Target, restriction endonuclease subunit R from Bacteroidota (possibly a single domain of it): MLLELNFLQFQSNLRLSKSGASSFVFDPIRRKEVALTPEELLRQLVLQYLLEEKKYPSHRIRSEVGIEVNGLRRRCDLVVYDADVKPWLLVECKSPKVALDQSTFEQAARYNLRLRAPFLAVTNGLATYCCALDFEQERFEYLGELPGYPGNIQ

Starting design, a 64-residue minibinder: QEEEEDAGLTRAERSTRAFLRVILQMKEQVEERRRRRRRGGGEEEEELEELIEIYEDLYEEFAQ

Structure prediction before any mutation:
């Protein structure tokens, strides 16, 4: 199930700057300016979506981070952690030049089952897929939206 | 079965063109803000001009 998420609505939230011939964007998670590339632009727009549309707490998000679960290591573009500081949503930001379809997403889902995060999203900025991962059944189920954050709701 | 022999563009090329249009749309939004200013000059105009240059550079980098 393909999602059509509007990342562009958060363009004005980005803090862009130039230094000489080089352009930069401020990363509020890493609290520093990083080089502005098409891939970084996408990552920052997705980050703003998580912060503003999904209201994920910023202190639970890591950018360009390695995670290790049961001896399996993986570098992720964005990781959202739950209240117990366990990986909860993994987000892969593919190059916008790479086509993203259902079969490509399903390969990523099968690979990520072993990381045991309950949710996975993959986007190239134009196409987005999101699923819940069922580790017991070794299955995944497509979601119609990114999941709601599991913080203390009571 | 990666590309369409009789369609012209591959799926990767279509994705690239679509995202280039996204970058141009971002630039257009900044240009509209600049055009809407009632008072000229000063730091605000220069900031909008810098943003336009940033999107132009990004477009050229991505198009390569």

The site combines a largely nonpolar helical surface of the target (F7, L8, Q11, P38, L41, L42, L45) with a strand edge (L16, S17, K18, S23) and loops that carry L36, T37, P96 to A99 and N124 to L126. The binder lays two helices across it. Helix 1 runs from the target's P96 loop toward L8 and Q11, while helix 2 passes from the strand edge toward P38. All structures here are predicted, and the binding outcomes are computed from them, not measured. Each trial modifies the template, meaning the best design so far, and substitution positions always refer to the binder.

Trial 1 changes S to V at position 15 in helix 1, where the serine hydrogen-bonds to the backbone of target P96. The substitution is disfavored by the calculation, and the starting design remains the template. The variant cannot be placed reliably on the target. Valine may fit poorly because it brings extra bulk against a polar backbone without offering a hydrogen bond in return.

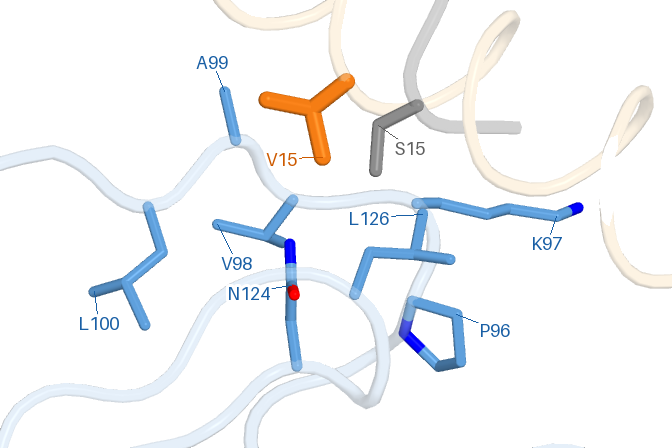
S to V at position 15, overlaid on the template's pose near target P96, N124 and L126, with the old side chain gray, the new one orange and target residues blue. Here and below, any dashes link polar atoms that lie close in one sampled model; the text goes by what most predictions agree on, which may be fewer bonds.

Trial 2 combines V to I at position 22 with E to H at position 61. Binder V22 rests against target L8, and E61, in helix 2, only grazes target L36, T37 and P38. Predicted affinity falls sharply, so neither is kept. With no dependable model of the complex, there is no telling whether the larger branched side chain or the loss of the acid is responsible.

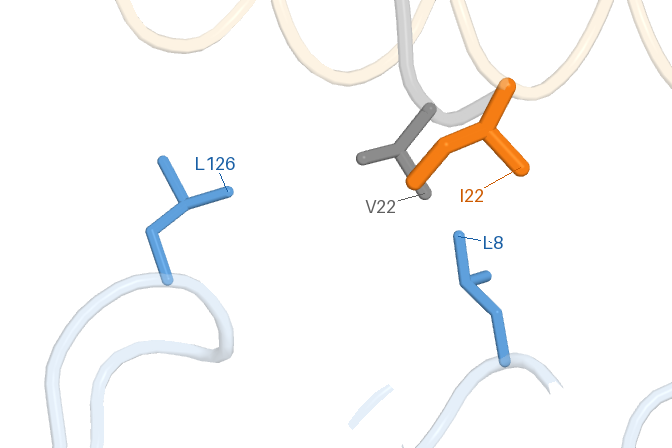
V to I at position 22, overlaid on the template's pose beside target L8 and L126.

Trial 3 makes T to S at position 16 and M to L at position 26. Binder T16 lies against target K97. M26 reaches target L8, Q11, L41 and L45, and its backbone hydrogen-bonds to Q11. By the model, this variant is much less likely to bind, and it is dropped. Its position on the target is uncertain. Leucine may lack the reach and flexibility that let methionine fit among the target's leucines, although the methyl group lost at position 16 could also matter.

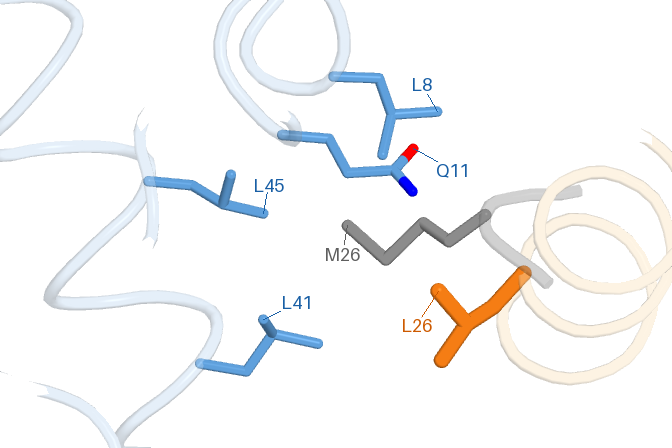
M to L at position 26, overlaid on the template's pose among target L8, Q11, L41 and L45.

Trial 4 changes E to M at position 50 in helix 2, where the glutamate lies along target K18. The predicted effect is strongly positive, and this variant becomes the template. M50 contacts target S17 as well as K18. Elsewhere, binder Q25 gains contact with target L8 as V22 loses it, and binder E61 settles against target P38. The glutamate had no salt bridge to give up, and methionine probably covers the strand edge and the hydrocarbon stem of the lysine better. A nearby lysine does not always call for an acid.

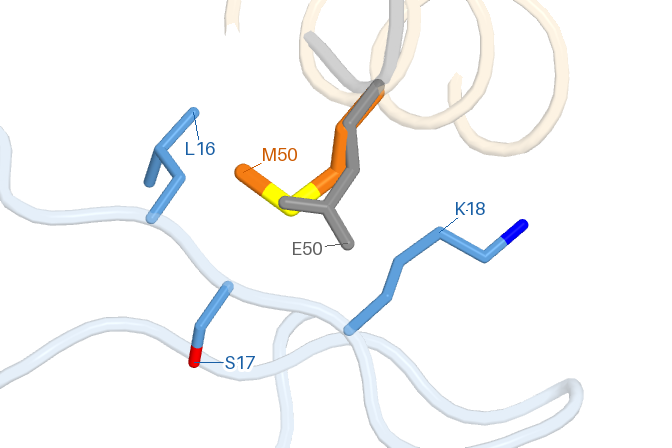
E to M at position 50, with target L16, S17 and K18.

Trial 5 pairs R to W at position 11 with M to D at position 50. Binder R11 touches target A99 and forms a salt bridge with D101, while M50 covers target S17 and K18. Together the substitutions are expected to reduce affinity greatly, and the template stands. No trustworthy arrangement of the complex emerges. A short, charged aspartate would plausibly undo what methionine provides, but a bulky tryptophan beside the target loop may contribute too.

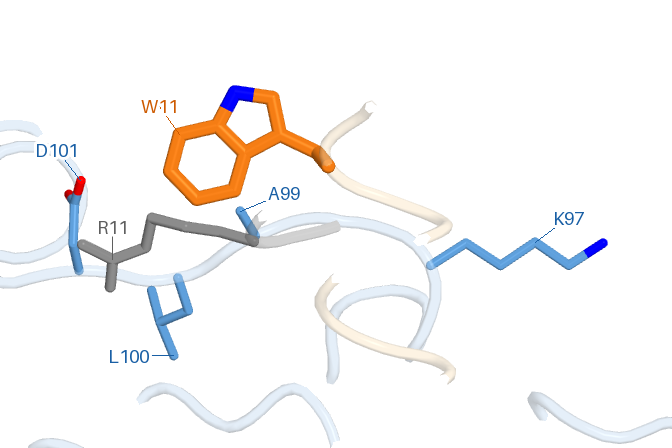
R to W at position 11, overlaid on the template's pose near target A99 and D101.

Trial 6 tests R to H at position 11 and F to A at position 62. R11 has its contacts with target A99 and D101. Binder F62, late in helix 2, lies against target P38, P96 and K97, with a hydrogen bond from its backbone to K97. Predicted affinity is essentially unchanged, and the template is retained. H11 keeps only A99, and A62 keeps only P38. Unless the two effects offset each other, neither the salt bridge nor the aromatic ring appears essential.

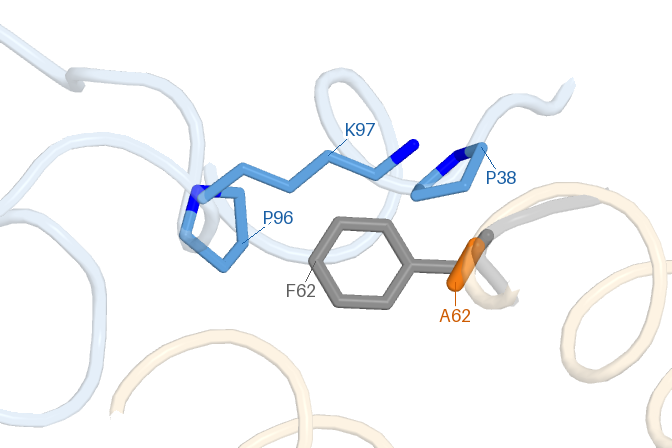
F to A at position 62, with target P38, P96 and K97.

Trial 7 introduces S to T at position 15 and F to L at position 62. In this template, S15 hydrogen-bonds to target N124 and the P96 backbone and touches L126, while F62 spans target P38, P96 and K97. The calculation favors the pair, and both are carried forward. T15 sits against P96 and L126, and L62 keeps P38 and K97. Binder T16 gains a hydrogen bond between its own backbone and that of target P96, and binder F19 reaches target F7. The smaller leucine may let helix 1 settle closer to the loop while threonine adds nonpolar surface, but their contributions cannot be separated.

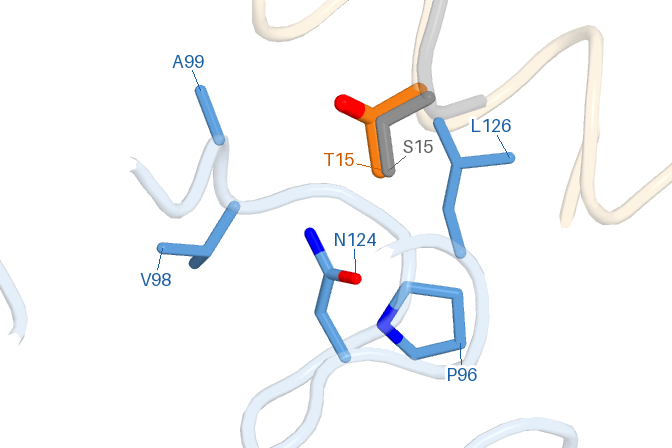
S to T at position 15, with target P96, N124 and L126.

Trial 8 changes F to L at position 19, where the ring sits among target F7, L41, L42 and P96. The variant is far less likely to bind, by the model, and F19 stays. The calculation finds no convincing placement for the binder. Since this is the only substitution, it suggests that nonpolar character alone is insufficient here, and that the pocket needs the size and flat shape of the ring.

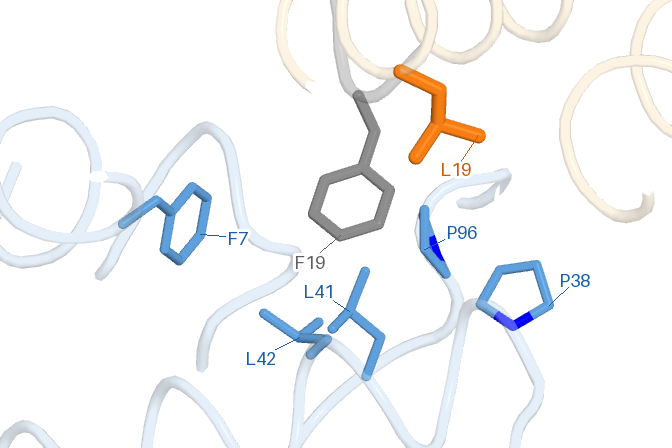
F to L at position 19, overlaid on the template's pose among target F7, P38, L41, L42 and P96.

Trial 9 makes F to I at position 19 and L to Y at position 62. F19 occupies the pocket just described, and L62 touches target P38 and K97. The predicted effect is strongly negative, and both are discarded. Again the binding mode is unresolved. Isoleucine, like leucine, probably underfills the pocket, which leaves the effect of tyrosine unknown.

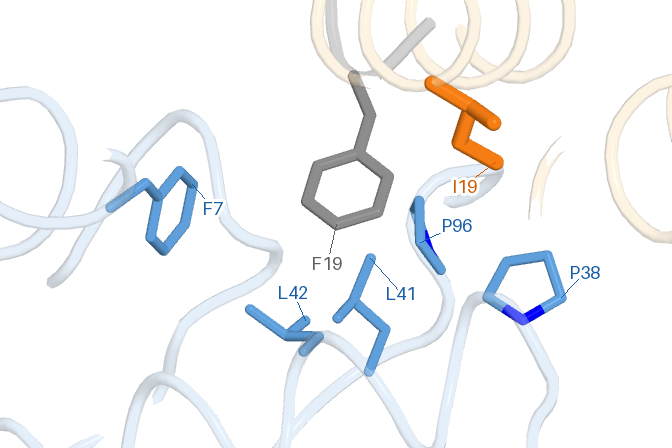
F to I at position 19, overlaid on the template's pose among target F7, P38, L41, L42 and P96.

Trial 10 combines A to M at position 12, L to M at position 58 and L to F at position 62. Binder A12 skims target K97 and A99, L58 lies on target L36, T37 and P38, and L62 meets P38 and K97. Predicted affinity falls, so the template is unchanged. M12 adds little, M58 trades T37 for L41, and F62 recovers P96 and the backbone hydrogen bond to K97. In helix 1, T15, T16 and M26 pick up contacts, but T15 loses target L126, T16 loses its backbone bond with P96, and F19 loses L41. The larger helix 2 side chains may be displacing helix 1 from its preferred seat, though no single substitution can be blamed.

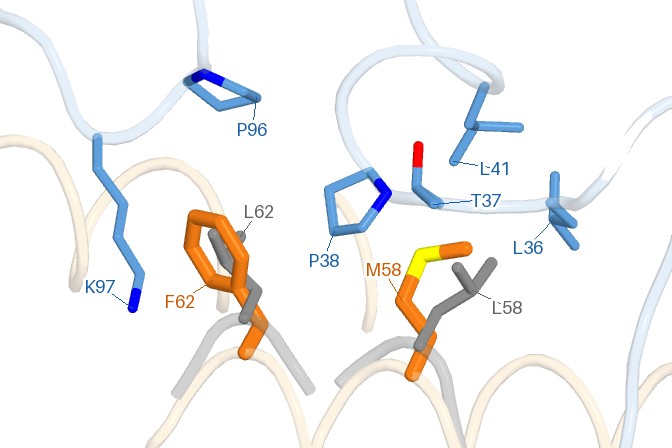
L to M at position 58 and L to F at position 62, with target L36, P38, L41, P96 and K97.

Trial 11 makes R to P at position 11, V to L at position 22 and Q to N at position 29. At this stage R11 forms its salt bridge with target D101, V22 touches target F7, and Q29 rests against target Q11. The set is expected to enhance affinity, and all three enter the template. P11 only brushes A99, L22 contacts L8, and N29 hydrogen-bonds to Q11. Binder T16 adds a hydrogen bond to the P96 backbone, and F19 gains target P38 and G125, while F19 and M26 both lose F7. The gain may come from a better seating of helix 1, with no credit assignable to any one substitution. Once more, the salt bridge looks dispensable.

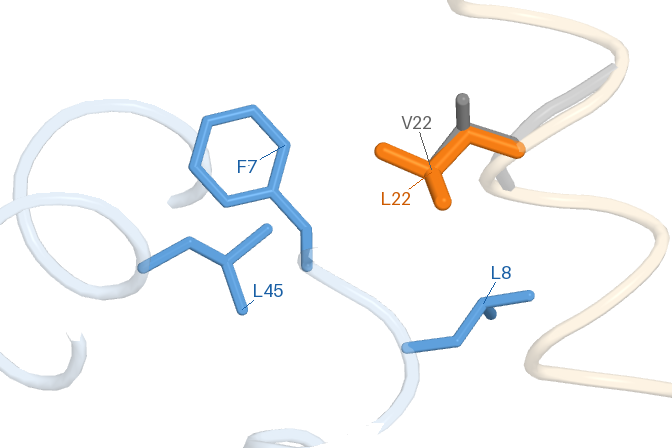
V to L at position 22, with target F7, L8 and L45.

Trial 12 tests T to Y at position 15 and N to E at position 29. T15 now nestles among target P96, N124 and L126 with a hydrogen bond to N124, and N29 bonds to target Q11. The calculation strongly disfavors the variant, which is set aside. It yields no reliable complex. Tyrosine is probably too large for the space between the loops, and the longer, charged glutamate may also disturb the bond to Q11.

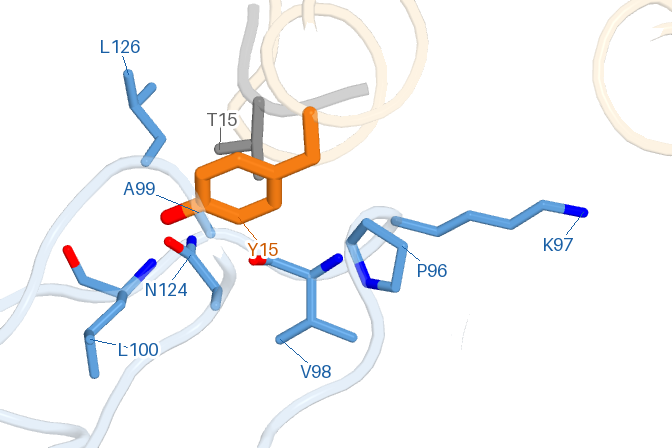
T to Y at position 15, overlaid on the template's pose near target P96, N124 and L126.

Trial 13 changes L to D at position 62, where leucine contacts target P38 and K97. Predicted affinity falls steeply, and the leucine is kept. The model cannot settle on a bound arrangement. Despite the neighboring lysine, a carboxylate is probably costly to bury against the proline ring, and target E39 nearby may repel it. Because alanine is tolerated in trial 6, charge is a likelier cause than lost bulk.

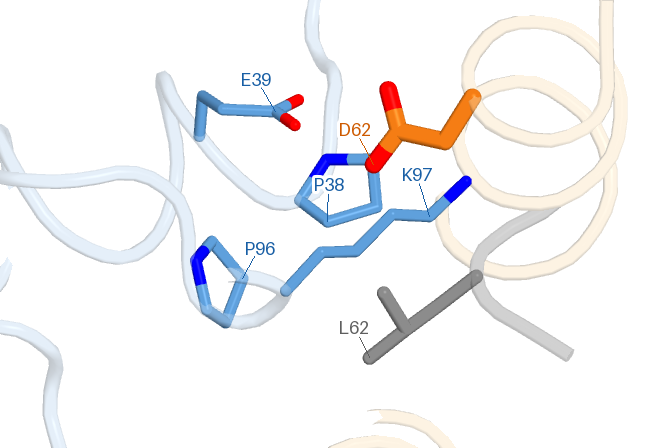
L to D at position 62, overlaid on the template's pose with target P38, E39, P96 and K97.

Trial 14 pairs Q to W at position 25 with N to Q at position 29. Binder Q25 lies against target L8, and N29 hydrogen-bonds to target Q11. A large reduction in affinity is expected, and neither is adopted. W25 still contacts L8, but Q29 makes only glancing contact with Q11 and has no hydrogen bond. Binder F19 also loses target G125, and M26 loses L45. Glutamine at 29 is present in earlier templates, so the bulky tryptophan may be shifting the helix, but this trial does not isolate it.

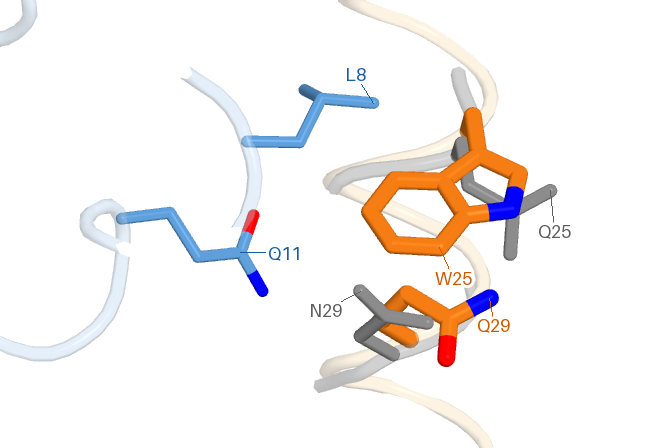
Q to W at position 25 and N to Q at position 29, with target L8 and Q11.

Trial 15 makes M to Q at position 50 and L to I at position 62. M50 covers target S17 and K18, and L62 touches target P38 and K97. By the model, binding becomes much less likely, and the template holds. No credible placement is found. A polar amide at 50 may give up the benefit of methionine, and isoleucine, which branches close to the backbone, may suit the helix less well than leucine.

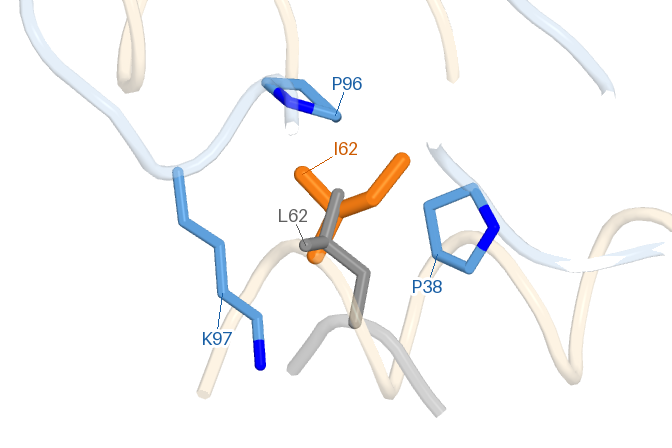
L to I at position 62, with target P38, P96 and K97.

Trial 16 introduces T to A at position 15 and E to K at position 61. T15 contacts target P96, N124 and L126 and hydrogen-bonds to N124, while E61 rests on target P38. The predicted effect is neutral, and neither is carried forward. A15 sits only loosely near P96, V98, N124 and L126, and K61 grazes L36 and P38. Barring compensation, the hydrogen bond at 15 is optional when the side chain is small, and position 61 accepts a reversal of charge.

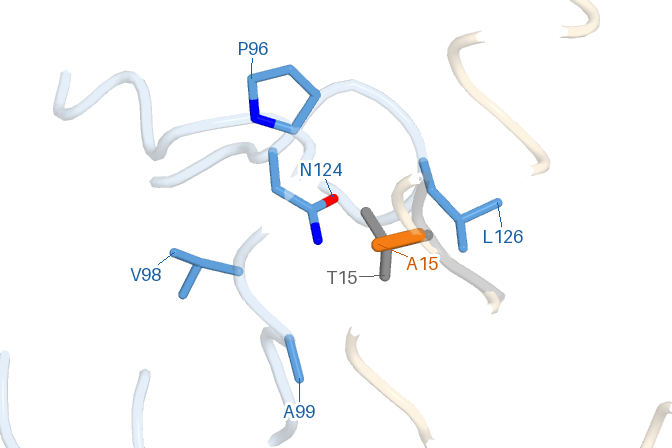
T to A at position 15, with target P96, V98, N124 and L126.

Trial 17 changes E to Q at position 61, where the glutamate lies against target P38. The calculation shows no real preference, so E61 remains. Q61 keeps the same contact, which suggests that the charge contributes little at this edge of the interface.

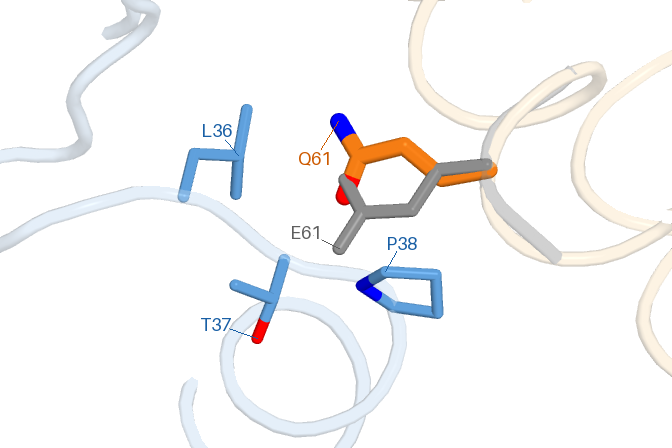
E to Q at position 61, with target L36, T37 and P38.

The best design overall is the template from trial 11: QEEEEDAGLTPAERTTRAFLRLILQMKENVEERRRRRRRGGGEEEEELEMLIEIYEDLYEELAQ

It differs from the start by P11, T15, L22, N29, M50 and L62. Its modelled interface is confident, and its predicted affinity is far higher than that of the starting design.

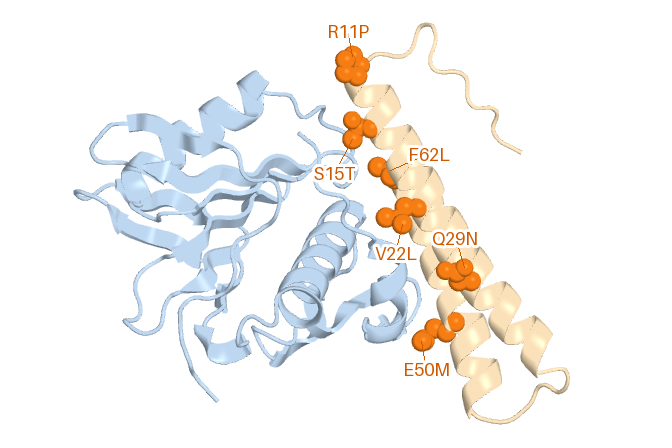
The whole final complex, with the target pale blue, the binder pale orange and side chains that differ from the start as orange spheres.

For this target, the predictions favor a nonpolar core with closely fitted shapes. On binder helix 1, they favor phenylalanine at 19, in the pocket formed by target P38, L41, L42, P96 and G125, over smaller aliphatic residues. Position 15 suits a small residue such as threonine, serine or alanine, and T16 ties the helix to the target's P96 backbone. L22, Q25 and M26 cover target L8, and N29 hydrogen-bonds to target Q11, although these positions are varied only in combination.

On helix 2, the clearest predicted gain comes from methionine at 50, against target S17 and K18. The best design also keeps L58 and L62 around target P38. Binder L51, I54, Y55 and D57 hold the strand edge and target Q11 through nonpolar contacts, a hydrogen bond and a salt bridge, but they are never varied. Position 61 appears to accept glutamate, glutamine or lysine, and position 11 does not seem to need its salt bridge.

The predictions argue most directly against valine at 15, leucine at 19 and aspartate at 62. With less certainty, because other substitutions accompany them, they also disfavor large aromatics at 11, 15 and 25, isoleucine at 19, 22 and 62, leucine at 26, histidine at 61, and aspartate or glutamine in place of methionine at 50.